Client: Which surface of the target does the binder cover? The target is an acetyltransferase from Brachyspira, possibly just one domain, and the design is an 85-residue minibinder.

Target: MNNIILQDVKKEDISIFKNKLQESFIFGAQNYFGKDITDKIPEEKDIDESLNTNGTYSYHLILDNKKVGGTIVEINDKTNHNELHFFFIYPEHQNKKIGYLSWKAIENKYPKTKIWTCYTPYFEKRNINFYVNKCGFHIVAFYNQYNKLEGIDSGPEEFFKFEKVINK

Starting binder: NDEIEKLLSEAFELASKISGEEALQYFQSFLEVIFFFIYFFFFDDDDDDDDDDDDEDDDVKIILEMLKFLLRQLEEFLEEQEKKQ

Here is the predicted structure of the unmutated complex.
Amino acid sequence: MNNIILQDVKKEDISIFKNKLQESFIFGAQNYFGKDITDKIPEEKDIDESLNTNGTYSYHLILDNKKVGGTIVEINDKTNHNELHFFFIYPEHQNKKIGYLSWKAIENKYPKTKIWTCYTPYFEKRNINFYVNKCGFHIVAFYNQYNKLEGIDSGPEEFFKFEKVINK
Amino acid sequence: NDEIEKLLSEAFELASKISGEEALQYFQSFLEVIFFFIYFFFFDDDDDDDDDDDDEDDDVKIILEMLKFLLRQLEEFLEEQEKKQ
């Protein structure tokens, strides 16, 4: 079984890491909305907010000494309610096995976690299927302009909040 | 799928009892997302990105998850609506 290694994103890598994140999300969005989408999504300011939030950690996903994706997680040591801010596999490396192994590596790195939370745009069917059917997440909220999440002022109008409750 | 149709029918019935434009818009938007998924799961072949043979069961599971969550939200909203009357 191939092992995914979580490698800290260093300061000199941050710009490339953000570009790869945006490329991976744009690739997904183009599958659903067409190739004429040129807007950077998520916006760099949203990525920077995650990078600058206290308690966040950024990792390259490494398989066979190659970067295949990345993640930003927020860890709360007081509650052990942790958040997956971003999780992406590079378009050229996307498959179910790499995604699942990468999630398990994250989950195993933070074994004290009681609840994992993530948010996904409504149109990301592949990611929703992955979180629900492969990772064991459940839908716990739906947001739109009539039920807004505080602090969100850009991105898709409709999105879901997912939780995975860790039972030991 | 008979369970999907049943839950959709229940959701429409509960939604018909909503009082208030913002609440109605919220639940209509949620229903539209569910119909988006039903449409693309049953009419869009570009969705496959892995070798797993149970993708149709996975799609139904997602739609049921959304519908069950929607129904819970509708019931909670209507209970709160009745308290204010």
């Amino acid at each position: 079984m191939n092992n995914i290694i979580l490698q800290d994103v260093k300061k000199e890598d941050i710009s490339i890491f953000k570009n790869k994140l945006q490329e991976s999300f744009i690739f997904g969005a183009q599958n659903y909305f067409g190739k004429d989408i040129t807007d950077k999504i998520p916006e760099e300011k949203d990525i920077d907010e995650s990078l600058n939030t206290n308690g966040t950690y950024s990792y390259h996903l490494i398989l066979d000494n190659k970067k295949v994706g990345g993640t930003i997680v927020e860890i709360n040591d007081k509650t052990n309610h942790n958040e997956l801010h971003f999780f992406f596999i590079y378009p050229e490396h996307q498959n179910k096995k790499i995604g699942y192994l990468s999630w398990k590596a994250i989950e195993n790195k933070y074994p004290k976690t009681k609840i994992w939370t993530c948010y996904t745009p409504y149109f990301e069917k592949r990611n929703i299927n992955f979180y629900v059917n492969k990772c064991g997440f459940h839908i716990v909220a739906f947001y739109n302009q009539y039920n807004k999440l505080e602090g969100i002022d850009s991105g898709p109008e409709e999105f879901f909040k997912f939780e995975k409750v860790i039972n030991k | 799928n008979d369970e999907i149709e049943k839950l959709l029918s229940e959701a429409f019935e509960l939604a018909s009892k909503i009082s208030g434009e913002e609440a109605l818009q919220y639940f209509q938007s949620f229903l539209e997302v569910i119909f988006f998924f039903i449409y693309f799961f049953f009419f869009d072949d570009d969705d496959d990105d892995d070798d797993d043979d149970d993708d149709e069961d996975d799609d139904v599971k997602i739609i049921l998850e959304m519908l069950k969550f929607l129904l819970r939200q509708l019931e909670e909203f209507l209970e709160e609506q009745e308290k204010k009357q």

Consultant: It covers a helix, the neighboring strands and their loops. Binder helix 2 lies across the target's Tyr122, Phe142 and Phe160, while helix 4 runs past the target's Ile128, Asn133 and Ile139. Every structure and outcome here comes from computer prediction, with nothing measured in the lab. Each trial mutates the parent, meaning the best binder so far.

Client: What happens with valine 33 to alanine? That helix 2 residue sits against the target's Tyr122, Phe142, Glu158 and Phe160.

Consultant: It ranks worse, so the starting design remains the parent. Alanine keeps the target's Tyr122 and Phe142 but no longer reaches Glu158 or Phe160. A lone methyl group probably leaves this aromatic patch underfilled.

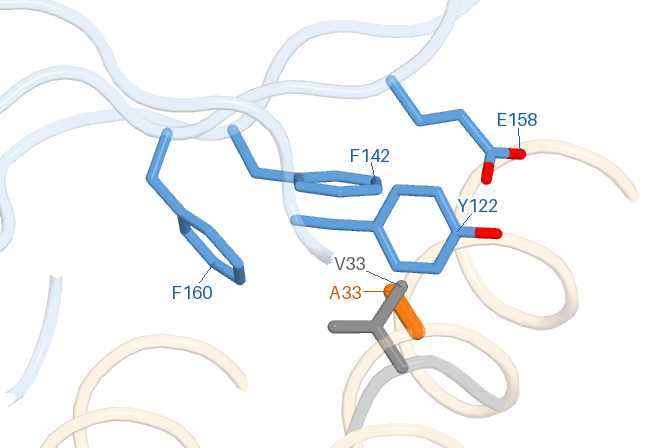
Valine 33 to alanine beside target Tyr122, Phe142 and Phe160, with the old side chain gray, the new one orange and target residues blue. Here and below, any dashes link polar atoms that lie close in one sampled model; the description keeps to bonds found in a majority of the models.

Client: And glutamate 65 to arginine, in helix 4? The glutamate hydrogen-bonds to the target's His138 and the backbone of Ile139.

Consultant: That is expected to be a weaker binder and is dropped. Its placement is too uncertain to read contacts from, though arginine's bulky, positive tip may fit poorly against this strand.

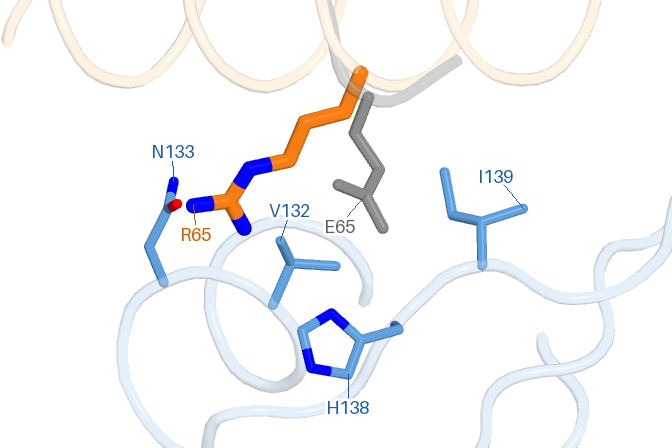
Glutamate 65 to arginine near target His138 and Ile139.

Client: Phe30, in helix 2, rests on the target's Phe142 and Phe160. How does phenylalanine 30 to arginine fare?

Consultant: It ranks far lower and is discarded. No reliable bound arrangement emerges. The likely cost is burying a charge against aromatic rings that favor a nonpolar partner.

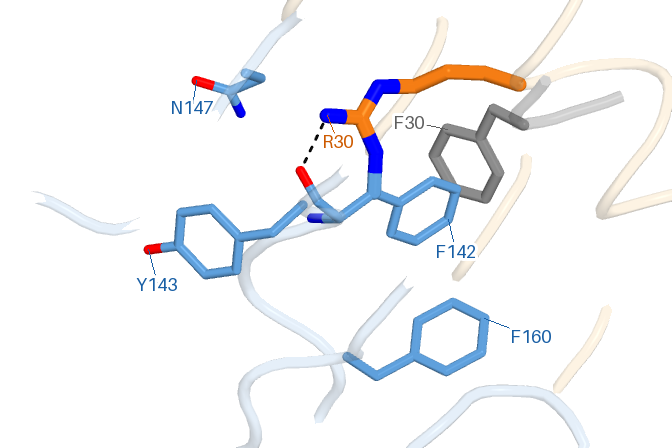
Phenylalanine 30 to arginine near target Phe142 and Phe160.

Client: What about tyrosine 26 to threonine with valine 33 to glutamate? Tyr26, also in helix 2, hydrogen-bonds to the target's Phe142 backbone and touches Asn144 and Asn147. Val33 occupies the aromatic patch.

Consultant: The pair is predicted to destabilize the complex severely, so the parent stays. The binding geometry is unresolved. Threonine may be too short for the backbone bond, and glutamate would bring a negative charge near the target's Glu158. Either could be responsible.

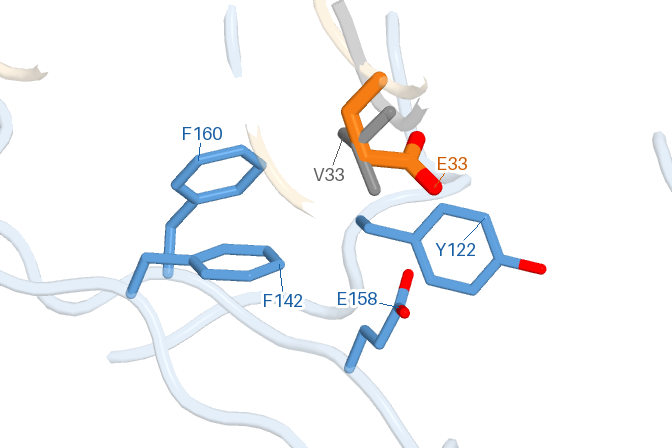
Valine 33 to glutamate among target Tyr122, Phe142, Glu158 and Phe160.

Client: In helix 4, the Asp58 backbone hydrogen-bonds to the target's Asn133, and Met66 contacts its Ile139 and Phe160. What of aspartate 58 to proline plus methionine 66 to arginine?

Consultant: This ranks much worse and is set aside. There is no trustworthy structure to inspect. Proline could distort the helix, and arginine could put charge into a greasy spot, but their effects cannot be separated.

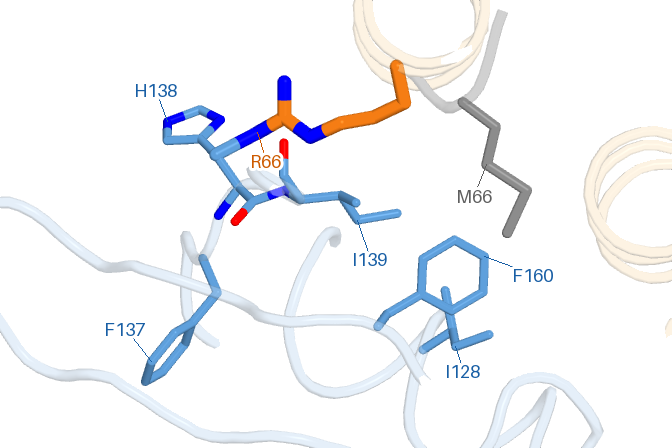
Methionine 66 to arginine near target Ile128, Ile139 and Phe160.

Client: Lys61, in helix 4, only grazes the target's Asn133. Does lysine 61 to isoleucine matter?

Consultant: It is predicted to be neutral, leaving the parent in place. Isoleucine makes the same glancing contact, suggesting that this position lies at the fringe of the interface.

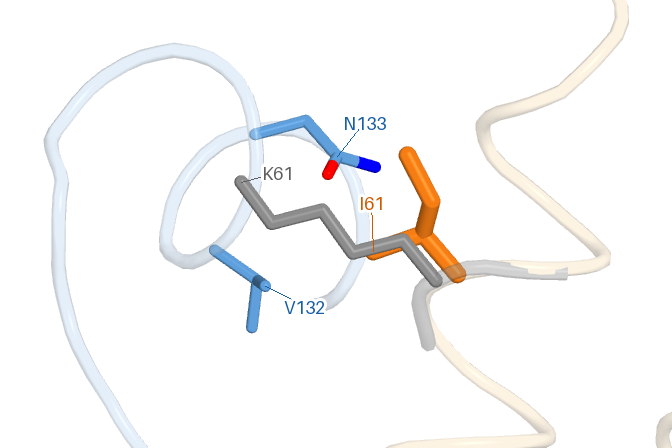
Lysine 61 to isoleucine beside target Val132 and Asn133.

Client: Consider serine 29 to alanine and aspartate 52 to tyrosine. Ser29, in helix 2, hydrogen-bonds to the target's Asn144 and Glu158, while Asp52, in a loop, has no lasting contact.

Consultant: The ranking hardly moves, and neither is kept. Alanine gives up those bonds, and tyrosine leans on the target's Arg126. A loss and a gain may cancel, or both may be minor.

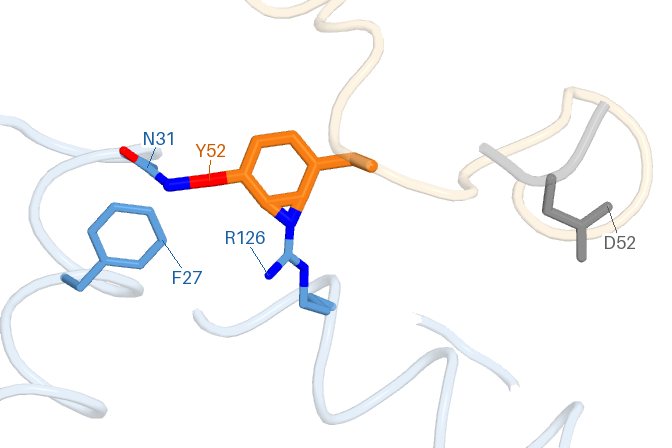
Aspartate 52 to tyrosine near target Arg126, with the old binder overlaid on the new pose.

Client: How about phenylalanine 36 to leucine with phenylalanine 40 to tyrosine? Both are in helix 2, with Phe36 against the target's Tyr122 and Phe123, and Phe40 against its Lys125.

Consultant: They rank level with the parent, which stays. Leucine retains the target's Tyr122 but loses Phe123, and tyrosine still lies along Lys125. A ring at binder position 36 seems dispensable.

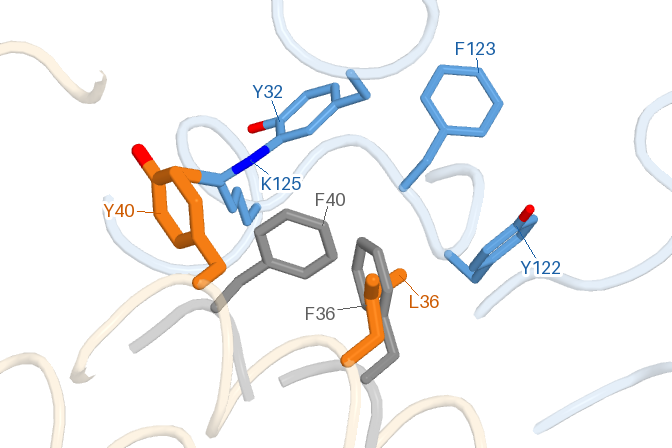
Phenylalanine 36 to leucine and phenylalanine 40 to tyrosine by target Tyr122, Phe123 and Lys125.

Client: And aspartate 49 to glutamate with lysine 61 to phenylalanine? Asp49, in helix 3, has no consistent partner, and Lys61 just brushes the target's Asn133.

Consultant: The predicted effect is neutral, so neither carries forward. Glutamate forms a salt bridge with the target's Lys125 and phenylalanine meets its Val132, but binder Glu65 loses its hold on target Ile139. That loss may offset the gains.

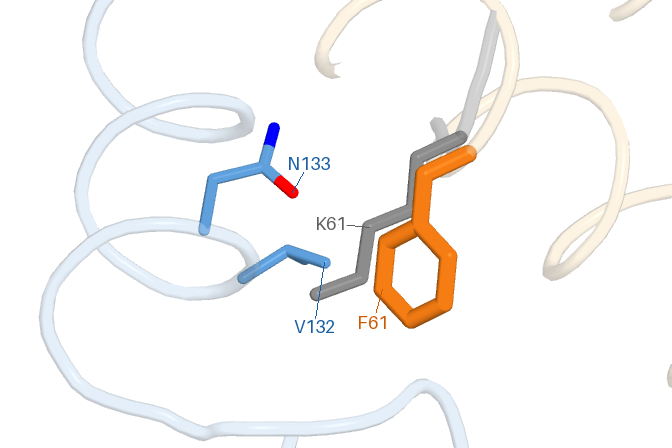
Lysine 61 to phenylalanine beside target Val132 and Asn133.

Client: What comes of phenylalanine 30 to leucine plus glutamate 65 to lysine? The old residues meet the target's Phe142 and Phe160, and its His138 and Ile139, respectively.

Consultant: This ranks about the same and is not adopted. Leucine keeps both aromatic partners, while lysine turns to the target's Val132 and hydrogen-bonds to Asn133. So a positive charge at position 65 can be tolerated, at least alongside Leu30, and charge alone may not explain the arginine result.

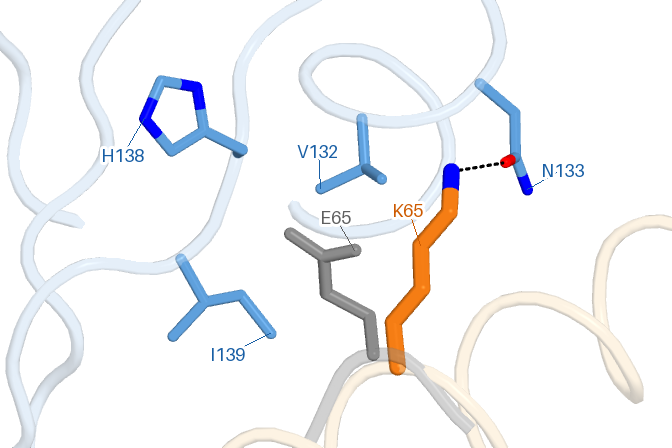
Glutamate 65 to lysine among target Val132, Asn133, His138 and Ile139.

Client: What does aspartate 58 to glutamate do, given that residue's backbone bond to the target's Asn133?

Consultant: No real change in binding is predicted, and the parent stands. The bond survives, and the longer side chain forms a salt bridge with the target's Lys96. An exposed ion pair may earn little, because water already solvates both charges well.

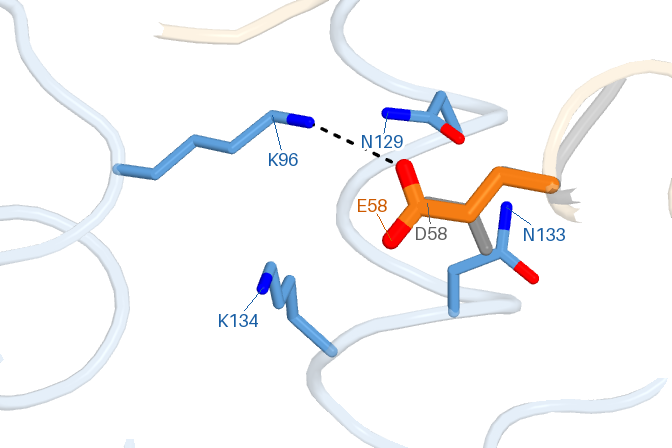
Aspartate 58 to glutamate near target Lys96 and Asn133.

Client: Take tyrosine 26 to leucine with phenylalanine 69 to tyrosine. Tyr26 bonds to the target's Phe142 backbone, and Phe69, in helix 4, covers its Ile139, Val140 and Ala141.

Consultant: A much weaker binder is expected, so both are rejected. The binder cannot be placed with confidence. Leucine lacks the hydroxyl for that bond, and the new tyrosine could push one into a nonpolar contact. Both trials replacing Tyr26 fare badly, though neither isolates it.

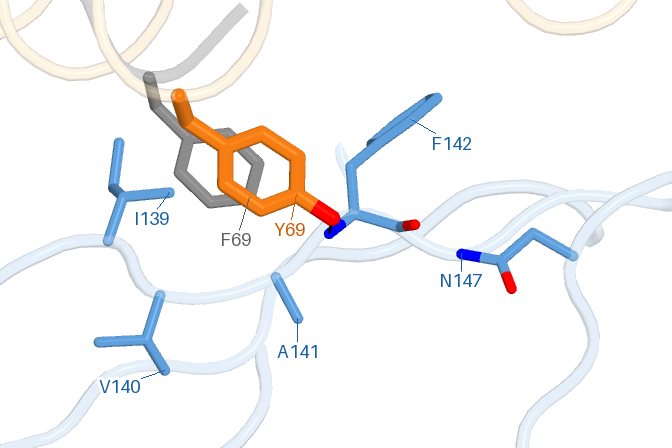
Phenylalanine 69 to tyrosine over target Ile139, Val140 and Ala141.

Client: And aspartate 47 to glutamate with aspartate 49 to lysine? Neither helix 3 aspartate holds a stable contact with the target.

Consultant: The rank is essentially unchanged, as is the parent. Neither replacement engages the target, which probably explains why even a charge reversal passes unnoticed.

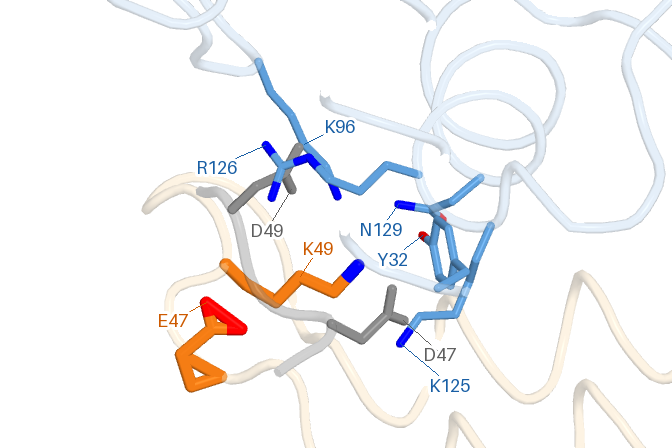
Aspartate 47 to glutamate and aspartate 49 to lysine, with target Lys96, Lys125 and Arg126.

Client: What about aspartate 49 to glycine, removing that unpartnered side chain?

Consultant: It is predicted to be neutral and is not retained. Glycine finds no partner either. With glutamate, lysine and glycine all tolerated, the position appears to contribute little.

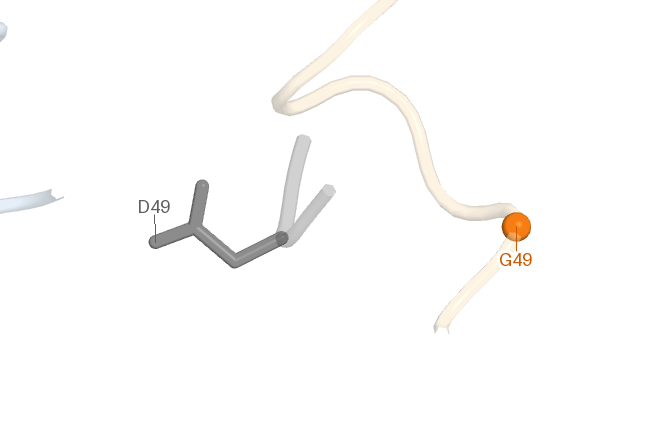
Aspartate 49 to glycine, with the old binder overlaid on the new pose and no target residue close enough to draw.

Client: Ile62, in helix 4, nestles against the target's Ile128 and Asn129. How does isoleucine 62 to threonine rank?

Consultant: Higher, and it becomes the parent. Threonine hydrogen-bonds to the target's Asn129 and Asn133, and binder Asp59 also bonds to Asn129. A small hydroxyl-bearing side chain probably suits these amides better than a purely hydrocarbon one.

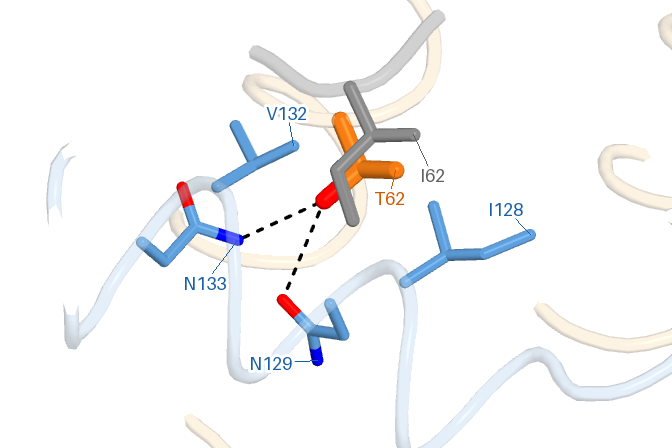
Isoleucine 62 to threonine by target Ile128, Asn129 and Asn133.

Client: On that parent, what about serine 29 to glutamate with phenylalanine 30 to leucine? Serine bonds to the target's Asn144 and Glu158, and phenylalanine contacts its Phe142 and Phe160.

Consultant: The pair is predicted to stabilize the complex, and both join Thr62 in the parent. Glutamate hydrogen-bonds to the target's Asn144 and Gln145 and touches Tyr146, despite the like charge of nearby Glu158. Leucine preserves the aromatic contacts, and binder Arg72 gains a bond to the target's Ile139 backbone. Longer reach into the loop may help, but neither mutation is tested alone.

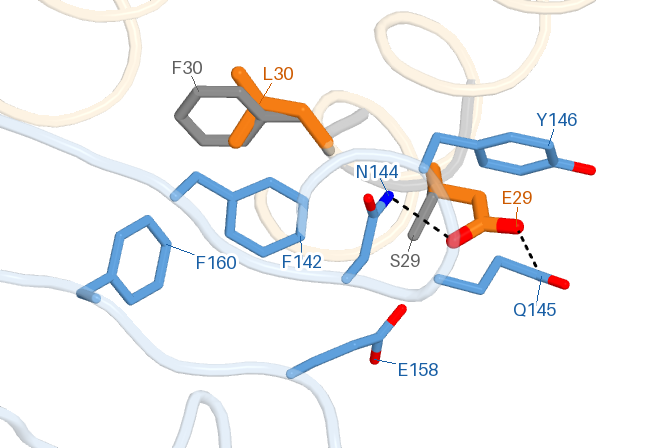
Serine 29 to glutamate and phenylalanine 30 to leucine near target Phe142, Asn144, Gln145 and Phe160.

Client: And phenylalanine 36 to glutamate with phenylalanine 41 to asparagine? In helix 2, these rings lie against the target's Tyr122 and Phe123, and its Lys125, respectively.

Consultant: Together they are predicted to be beneficial and enter the parent. Glutamate makes a salt bridge with the target's Lys125, and asparagine hydrogen-bonds to its Asn129. Polar partners plausibly match this helix better than the rings do, though the credit belongs to the pair.

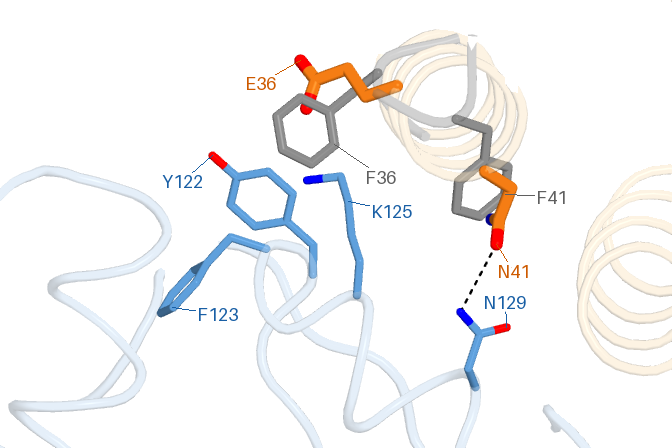
Phenylalanine 36 to glutamate and phenylalanine 41 to asparagine near target Lys125 and Asn129.

Client: Lys61 now skims the target's Val132 and Asn133. What happens with lysine 61 to asparagine?

Consultant: It ranks alongside the parent, so lysine stays. Asparagine adds a hydrogen bond to the target's Asn133, apparently worth little at this peripheral position, where isoleucine and phenylalanine are also tolerated.

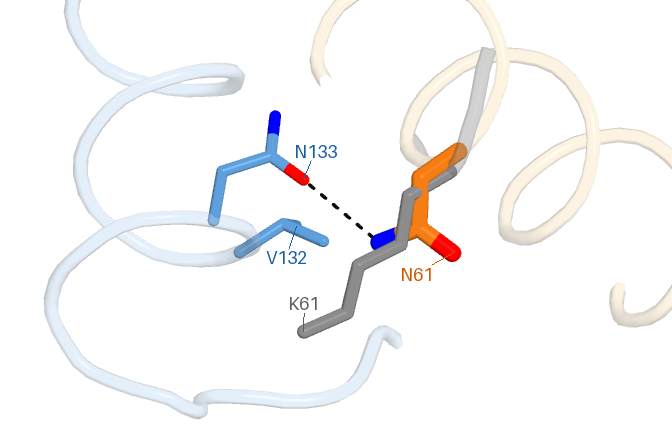
Lysine 61 to asparagine beside target Val132 and Asn133.

Client: Which design is best overall?

Consultant: The one carrying Glu29, Leu30, Glu36, Asn41 and Thr62. It ranks far better than the start, and its interface is predicted with confidence.

Final binder: NDEIEKLLSEAFELASKISGEEALQYFQELLEVIFEFIYFNFFDDDDDDDDDDDDEDDDVKTILEMLKFLLRQLEEFLEEQEKKQ

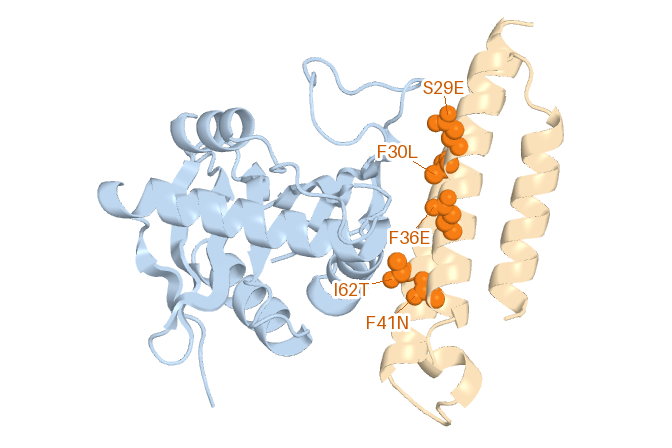
The final complex, with the target pale blue, the binder pale orange and side chains that differ from the start as orange spheres.

Client: So what does this target want from a binder?

Consultant: The predictions favor a nonpolar center with well-matched polar edges. Over the target's Tyr122, Phe142 and Phe160, they favor valine at binder position 33 and leucine or phenylalanine at 30. Binder Tyr26, Met66 and Phe69 are worth keeping for their contacts around the target's Ile139 to Phe142, although the evidence comes from paired mutations.

Along the target's Lys125, Asn129 and Asn133, the favored binder residues are Thr62 and the combination of Glu36 and Asn41. Glu29, introduced with Leu30, reaches the target's Asn144 loop.

Avoid shrinking binder Val33 to alanine, putting charge into the nonpolar center, or placing arginine at 65, and be wary of proline at 58. Expect little from binder positions 47, 49 and 61, where even a new contact need not raise the ranking.